A leucine flanked by lysines sits near the end of a helix in ribulose-phosphate 3-epimerase. This enzyme is our target, and the binder is a nanobody modelled against that helix and the loops beside it.

The target sequence: MIKIAPSLLACDFSRLEEEIRDVEKGGADLLHLDVMDGHYVPNITFGPVIVRAIRKLTKLPLDVHLMITDPEKYTPQFIESGADKITFHIEVKKNPIPLIKKIKLLGSKAGLSLNPETPIESLDGFLNLVDSILVMSVNPGFGGQHFIETSCEKIKHYKEMKEEKSLNFDIEVDGGVTLENAQKLIQSGVNTLIAGTTIFHTKDRKKTIQLLKGTY

The starting nanobody: QVQLVESGGGLAQAGGSLRLSCAASGRTFSDSPTAWFRQPPGKEREFVAAGSGDGEFTYYADSVKGRFTISRDNAKNTVYLQMNSLKPEDTAVYYCAAEGPLQSLGGRRYGYWGQGTQVTVSS

Modelled complex:
Amino acid sequence: MIKIAPSLLACDFSRLEEEIRDVEKGGADLLHLDVMDGHYVPNITFGPVIVRAIRKLTKLPLDVHLMITDPEKYTPQFIESGADKITFHIEVKKNPIPLIKKIKLLGSKAGLSLNPETPIESLDGFLNLVDSILVMSVNPGFGGQHFIETSCEKIKHYKEMKEEKSLNFDIEVDGGVTLENAQKLIQSGVNTLIAGTTIFHTKDRKKTIQLLKGTY
Amino acid sequence: QVQLVESGGGLAQAGGSLRLSCAASGRTFSDSPTAWFRQPPGKEREFVAAGSGDGEFTYYADSVKGRFTISRDNAKNTVYLQMNSLKPEDTAVYYCAAEGPLQSLGGRRYGYWGQGTQVTVSS
């Protein structure tokens, strides 16, 4: 079953509660929260205080995506604020195992992500330790807004490894997800579609979420 | 069927000690992380301490670090929380938790919970 995770970064933050209620009522399975520190990526978004506010507004799972240079330092605060999953980038942690274990001990699900230029095999040694992997299909903070086709190759690779090793991690994709490419991503093996503007910049969020799932 | 049963709660004076026990049936602690949580009166449940299944990793909330110690006895299938230098703000219902089931995306890692044991610390 395909899960839809609206990325709140694309919502109207002046109407945060209404925006959350709309996608929740529309059938969103979780919320994706992009945390950026201006160093790992050239943007600053929000921290634990905003995650805590969102936690008060919804019981949906909160998938916190840390695009920050020191995820180990801040992970406890994000979990305390209500994160249900912490995803961090392999590019910032040469050995991710201690942080994966810390996230799990704190009671959260743990995810690893990789950027488009990061080699496919970079996650292979850790797939048995994580609850999810996140394939970035655009480069955050860098020019292009087009879906990067090599992301489908990564998704297929991780689906094959999941099946070969009888593992249970979810495969997620973020960046350039549209109604036009969602079915291709699903066929490649994704379990969760993360979408921002595709969902929030429509008037009928329920219909859009259903179309992305392929259930409309 | 997995059951977790806490014991060892009760009334203590500030500065005193208590040792909580969590016995499991239907599952061994040596295979997975276990944790202690607490719910102070009128507040949300909060994390206290956790230990990995092999005992090599522990983590403590800042509010209890240096005062509380999580440990286990795999032969007795029991996890302990030694609580020293107790303070009135440690007053809470204490819950033992174990990993599983990991079925839904919305499920937290700790899915098996005990009934809780009351700890009350007076001045």

Every structure and every effect on binding here is computed, not measured. Numbering runs sequentially along each chain, without an antibody scheme. Each candidate makes replacements in the working design, the best nanobody so far, and is compared with it.

## Positions 109 and 110

Do R109→Q and Y110→S make a weaker binder? Yes, a far weaker one is predicted. In the binder's CDR3 loop, R109 forms a salt bridge with target D131, while Y110 lies against target L105 and hydrogen-bonds to its backbone. Without that charge and ring, the nanobody has no reliable placement, though either loss could be responsible.

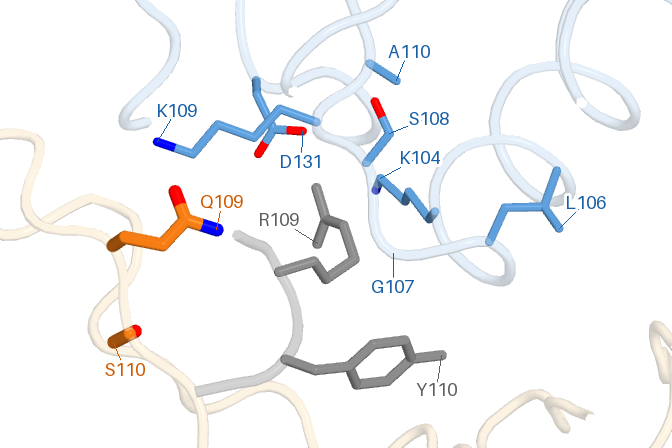
R109→Q and Y110→S are overlaid on the earlier pose near target K104, G107 and D131, with old side chains gray, new ones orange and target residues blue. The close-ups each come from a single predicted structure, whose polar contacts are dashed; a bond that most other predictions lack is treated as absent in the text.

## Positions 55 and 57

Is binding gained or reduced with G55→L and F57→Y? Gained, by prediction, so both enter the working design. In CDR2, Y57 rests on target K101 as phenylalanine did, and position 55 still makes no lasting contact. Farther off, binder R108 gains a hydrogen bond to target I79's backbone and binder R109 shifts its contacts. Neither replacement can be credited alone.

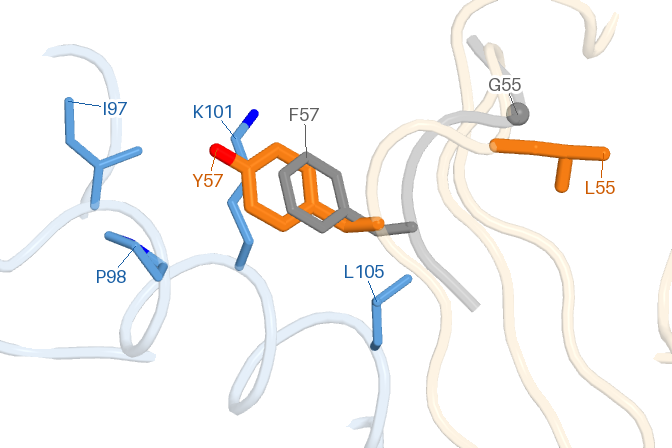
F57→Y and G55→L appear with target I97, P98, K101 and L105.

## Positions 108 and 110

Suppose R108→T and Y110→S were present: would the binder be poorer? Yes, much poorer in the model. Binder R108 normally pairs with target D84 and bonds to the backbone of target I79 and A83. Threonine lacks that reach and charge, serine lacks tyrosine's ring, and no convincing complex emerges.

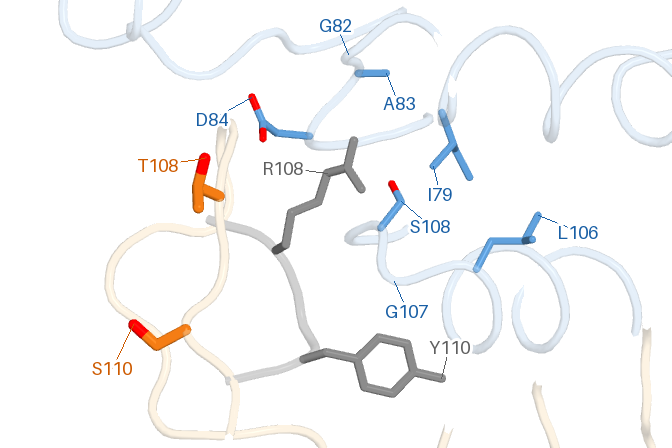
R108→T and Y110→S are overlaid on the earlier pose near target I79, A83, D84 and G107.

## Positions 50 and 57

Is a candidate with A50→Q and Y57→F worth making for tighter binding? No, it is expected to bind far worse, and its placement is uncertain. Binder A50 sits against target L105, where glutamine may not fit. Since the starting design docks with F57, suspicion falls on position 50, though it is never changed alone.

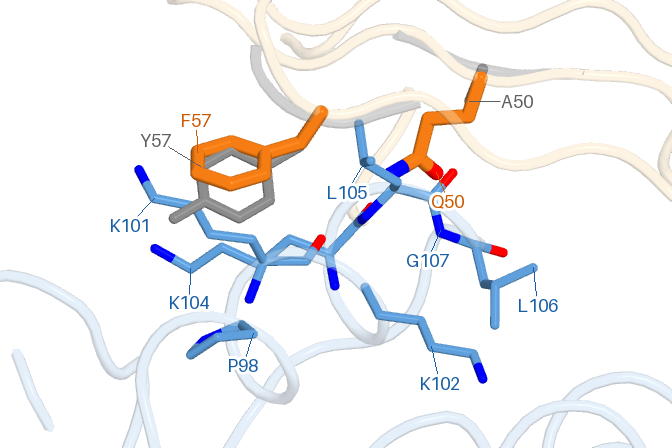
A50→Q and Y57→F are overlaid on the earlier pose near target K101, L105 and L106.

## Positions 33 and 51

Do P33→L and G51→R favor binding? They are predicted to disfavor it. In CDR1, L33 keeps proline's contact with target L105 and adds target K104, while position 51 still only grazes that leucine. Binder R108, however, loses its bond to target I79. The added bulk may nudge the nanobody out of position.

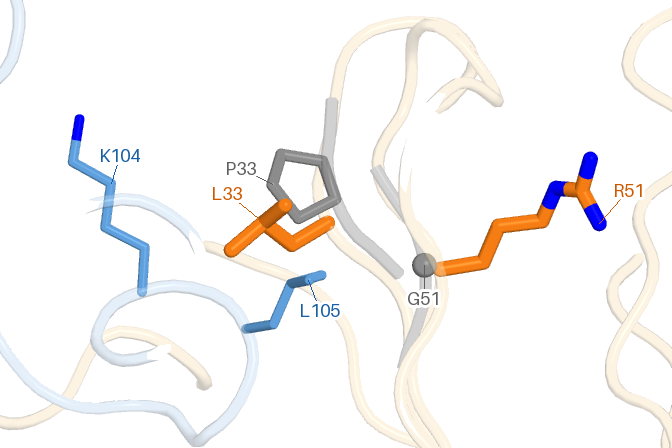
P33→L and G51→R are shown beside target K104 and L105.

## Positions 107 and 109

Do G107→S and R109→H push affinity up or down? Down, as computed. Binder position 107 stays peripheral. H109 keeps the backbone-to-backbone hydrogen bond with target G107 but loses the salt bridge to target D131, plausibly a cost of its shorter, mostly neutral side chain. Binder R108 also lets go of target I79.

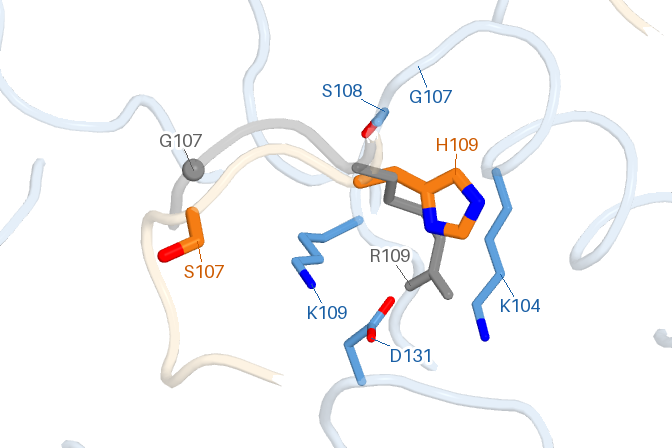
R109→H and G107→S appear with target K104, G107 and D131.

## Positions 34 and 105

Might T34→M and L105→S weaken the binder? No, it is predicted to be stronger, and both are carried forward. Position 34 has no lasting target contact either way. The binder's own L105 leans on target K3 and makes a backbone hydrogen bond with target K109, whereas serine only skims them. These contacts do not explain the gain.

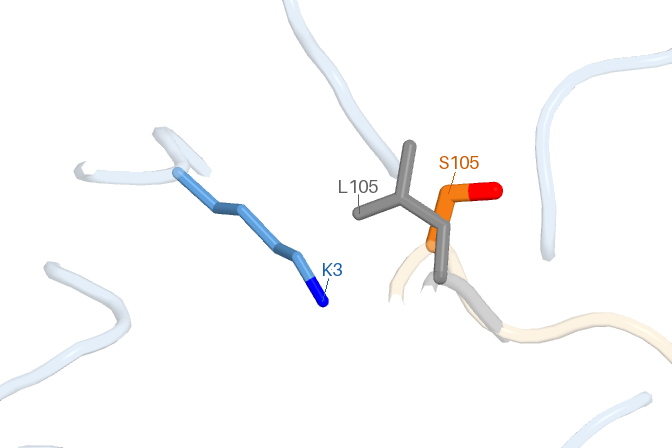
The binder's L105→S is shown beside target K3.

## Positions 52 and 110

Is binding gained or lost with S52→I and Y110→R? Much is lost in the model, which finds no dependable docking. Binder S52 only brushes target L105, whereas Y110 sits firmly against it. Arginine may be a poor substitute for a ring beside this lysine-rich helix, though isoleucine could also crowd the site.

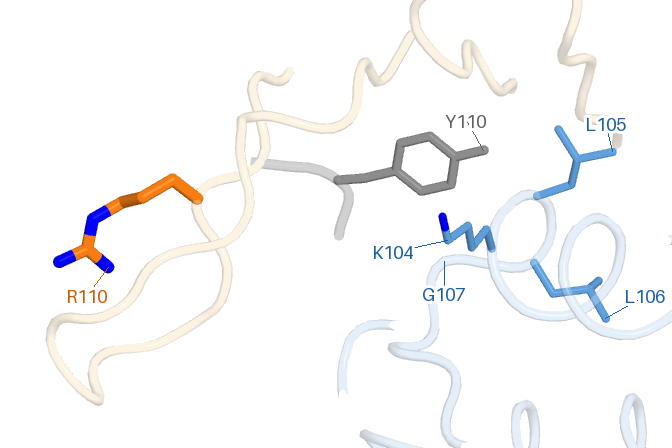
Y110→R appears with target K104, L105, L106 and G107.

## Positions 103 and 108

With Q103→G and R108→Q, would the binder be poorer? Yes, far poorer by prediction. Q108 still hydrogen-bonds to target D84, but the salt bridge and the bonds to target I79 and A83 disappear. So do the backbone bonds from binder positions 103 and 104 to target K109 and K3. Lost charge and a floppier loop may both contribute.

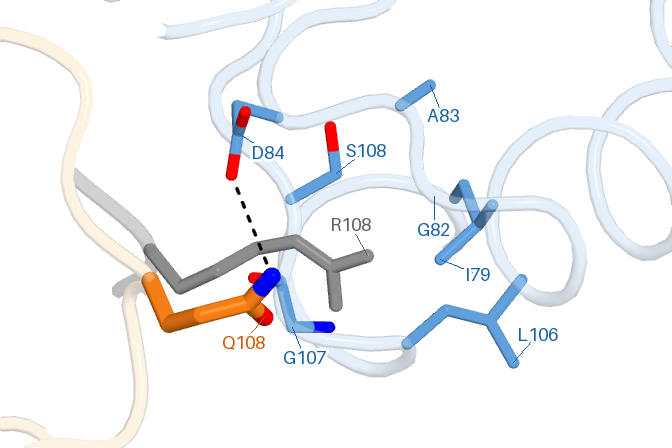
R108→Q is drawn with target I79, A83 and D84.

## Positions 105 and 110

Are S105→A and Y110→H worth synthesizing for a tighter grip? No, predicted binding is much worse, with no trustworthy arrangement of the two chains. Binder S105 hardly engages the target, making tyrosine the likelier loss. Histidine is aromatic too, but may be too short to bond to target L105's backbone.

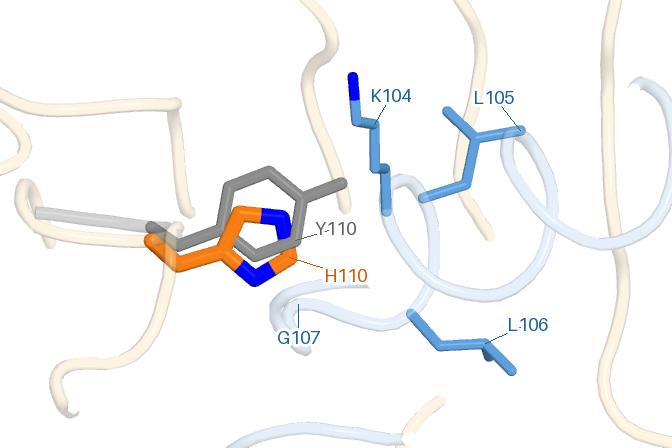
Y110→H is shown near target K104, L105 and G107.

## Positions 103 and 111

Do Q103→D and G111→Q favor or disfavor binding? They favor it in the model and join the working design. D103 keeps the backbone hydrogen bond to target K109, and position 111 still has no stable contact. A negative charge may suit the nearby target lysines, but no new contact accounts for the improvement.

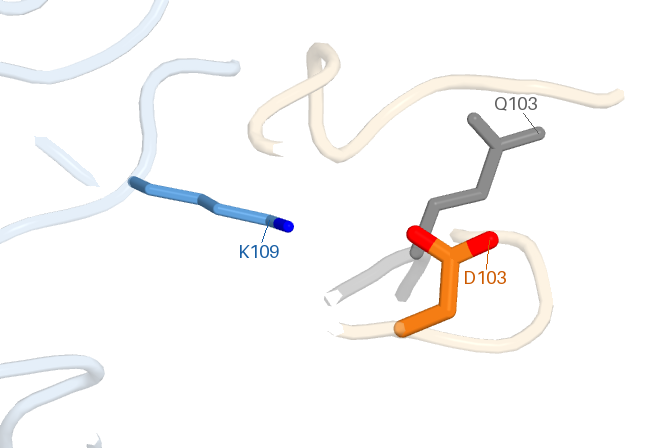
Q103→D appears beside target K109.

## Positions 33 and 54

Which way do P33→A and D54→N move affinity? Neither way appreciably, the prediction suggests, so the working design stands. Alanine touches target L105 more lightly than proline, and position 54 has no settled partner in either form. Close packing from position 33 seems dispensable.

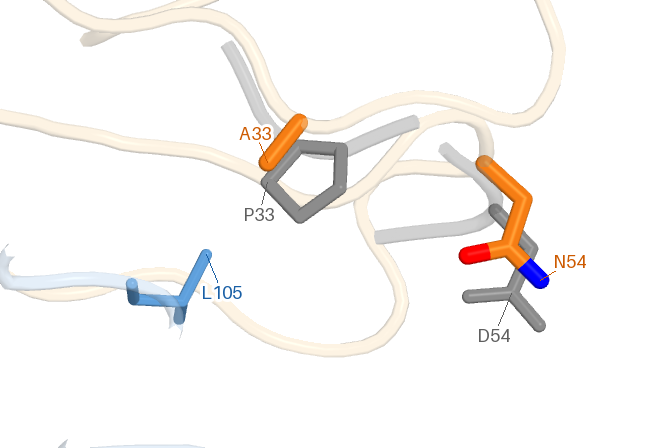
P33→A and D54→N are drawn with target L105.

## Positions 108 and 109

Would R108→Y and R109→I make a weaker binder? Yes, far weaker as modelled, with no clear binding position. The two arginines pair with target D84 and D131. Both new side chains are bulky but uncharged, suggesting that size alone cannot stand in for those salt bridges.

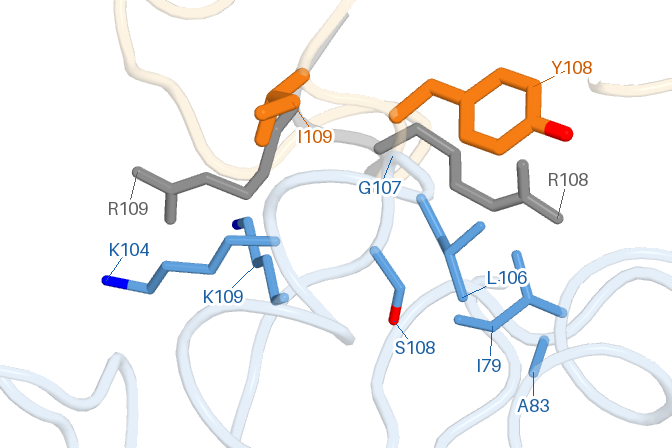
R108→Y and R109→I appear with target I79, A83, K104 and K109.

## Positions 107 and 108

Is binding gained or reduced with G107→R and R108→G? Reduced, by prediction. The new R107 takes over the salt bridge to target D84, rests on target P61 and bonds to target K59's backbone, which may soften the loss. But it also approaches the like-charged target R55, and the bonds to target I79 and A83 are gone.

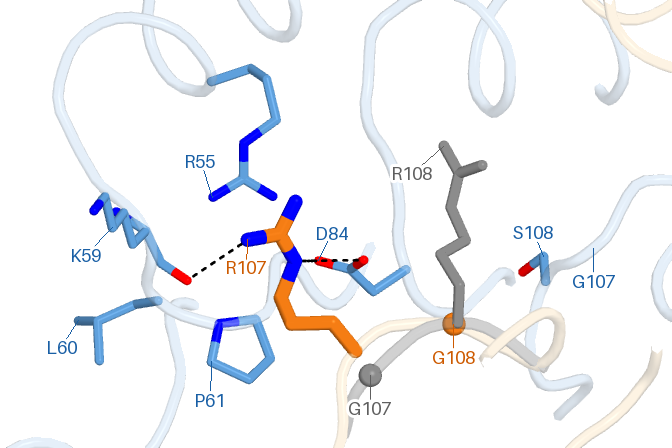
G107→R and R108→G are shown with target R55, K59, P61 and D84.

## Positions 29 and 52

Suppose F29→L and S52→D were present: would binding suffer? No, it is predicted to be about as good as before, and neither is kept. Position 29 makes no regular contact, and D52 only skirts target K101 and L105, forming no salt bridge. Binder Y57 picks up target P98 without evident benefit.

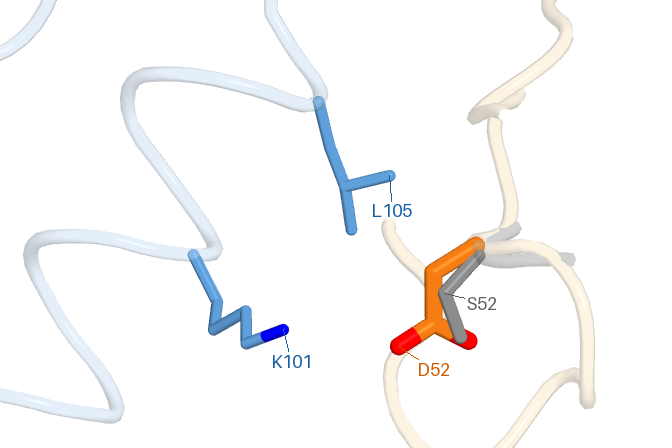
S52→D appears beside target K101 and L105.

## What the target wants

The best design carries T34→M, G55→L, F57→Y, Q103→D, L105→S and G111→Q, and is predicted to bind far better than the start, with a confidently modelled interface.

Its sequence: QVQLVESGGGLAQAGGSLRLSCAASGRTFSDSPMAWFRQPPGKEREFVAAGSGDLEYTYYADSVKGRFTISRDNAKNTVYLQMNSLKPEDTAVYYCAAEGPLDSSGGRRYQYWGQGTQVTVSS

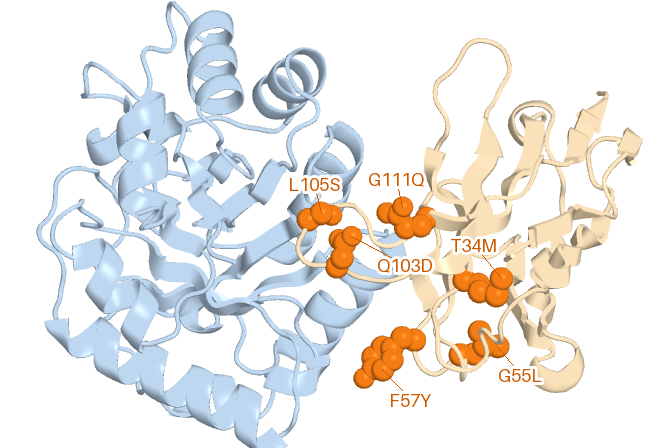
The whole final complex shows the target in pale blue and the binder in pale orange, with side chains that differ from the start as orange spheres.

The predictions favor a CDR3 with arginines at 108 and 109, reaching target D84 and D131, and tyrosine at 110 against target L105. All three also hydrogen-bond to the target's backbone, and every candidate that replaces any of them fares worse, though always with two replacements at once. Binder D103 and S104 add backbone bonds to target K109 and K3.

Along the target helix, the favored design sets small A50 and P33 against target L105, and aromatic F47, Y57 and Y59 across target L106, K101 and K102. Positions 47 and 59 are untested.

The predictions argue against removing or shifting the arginines, exchanging Y110 and, more tentatively, adding bulk at binder positions 33, 50 and 51. The computed gains come from pairs of replacements that leave this core intact.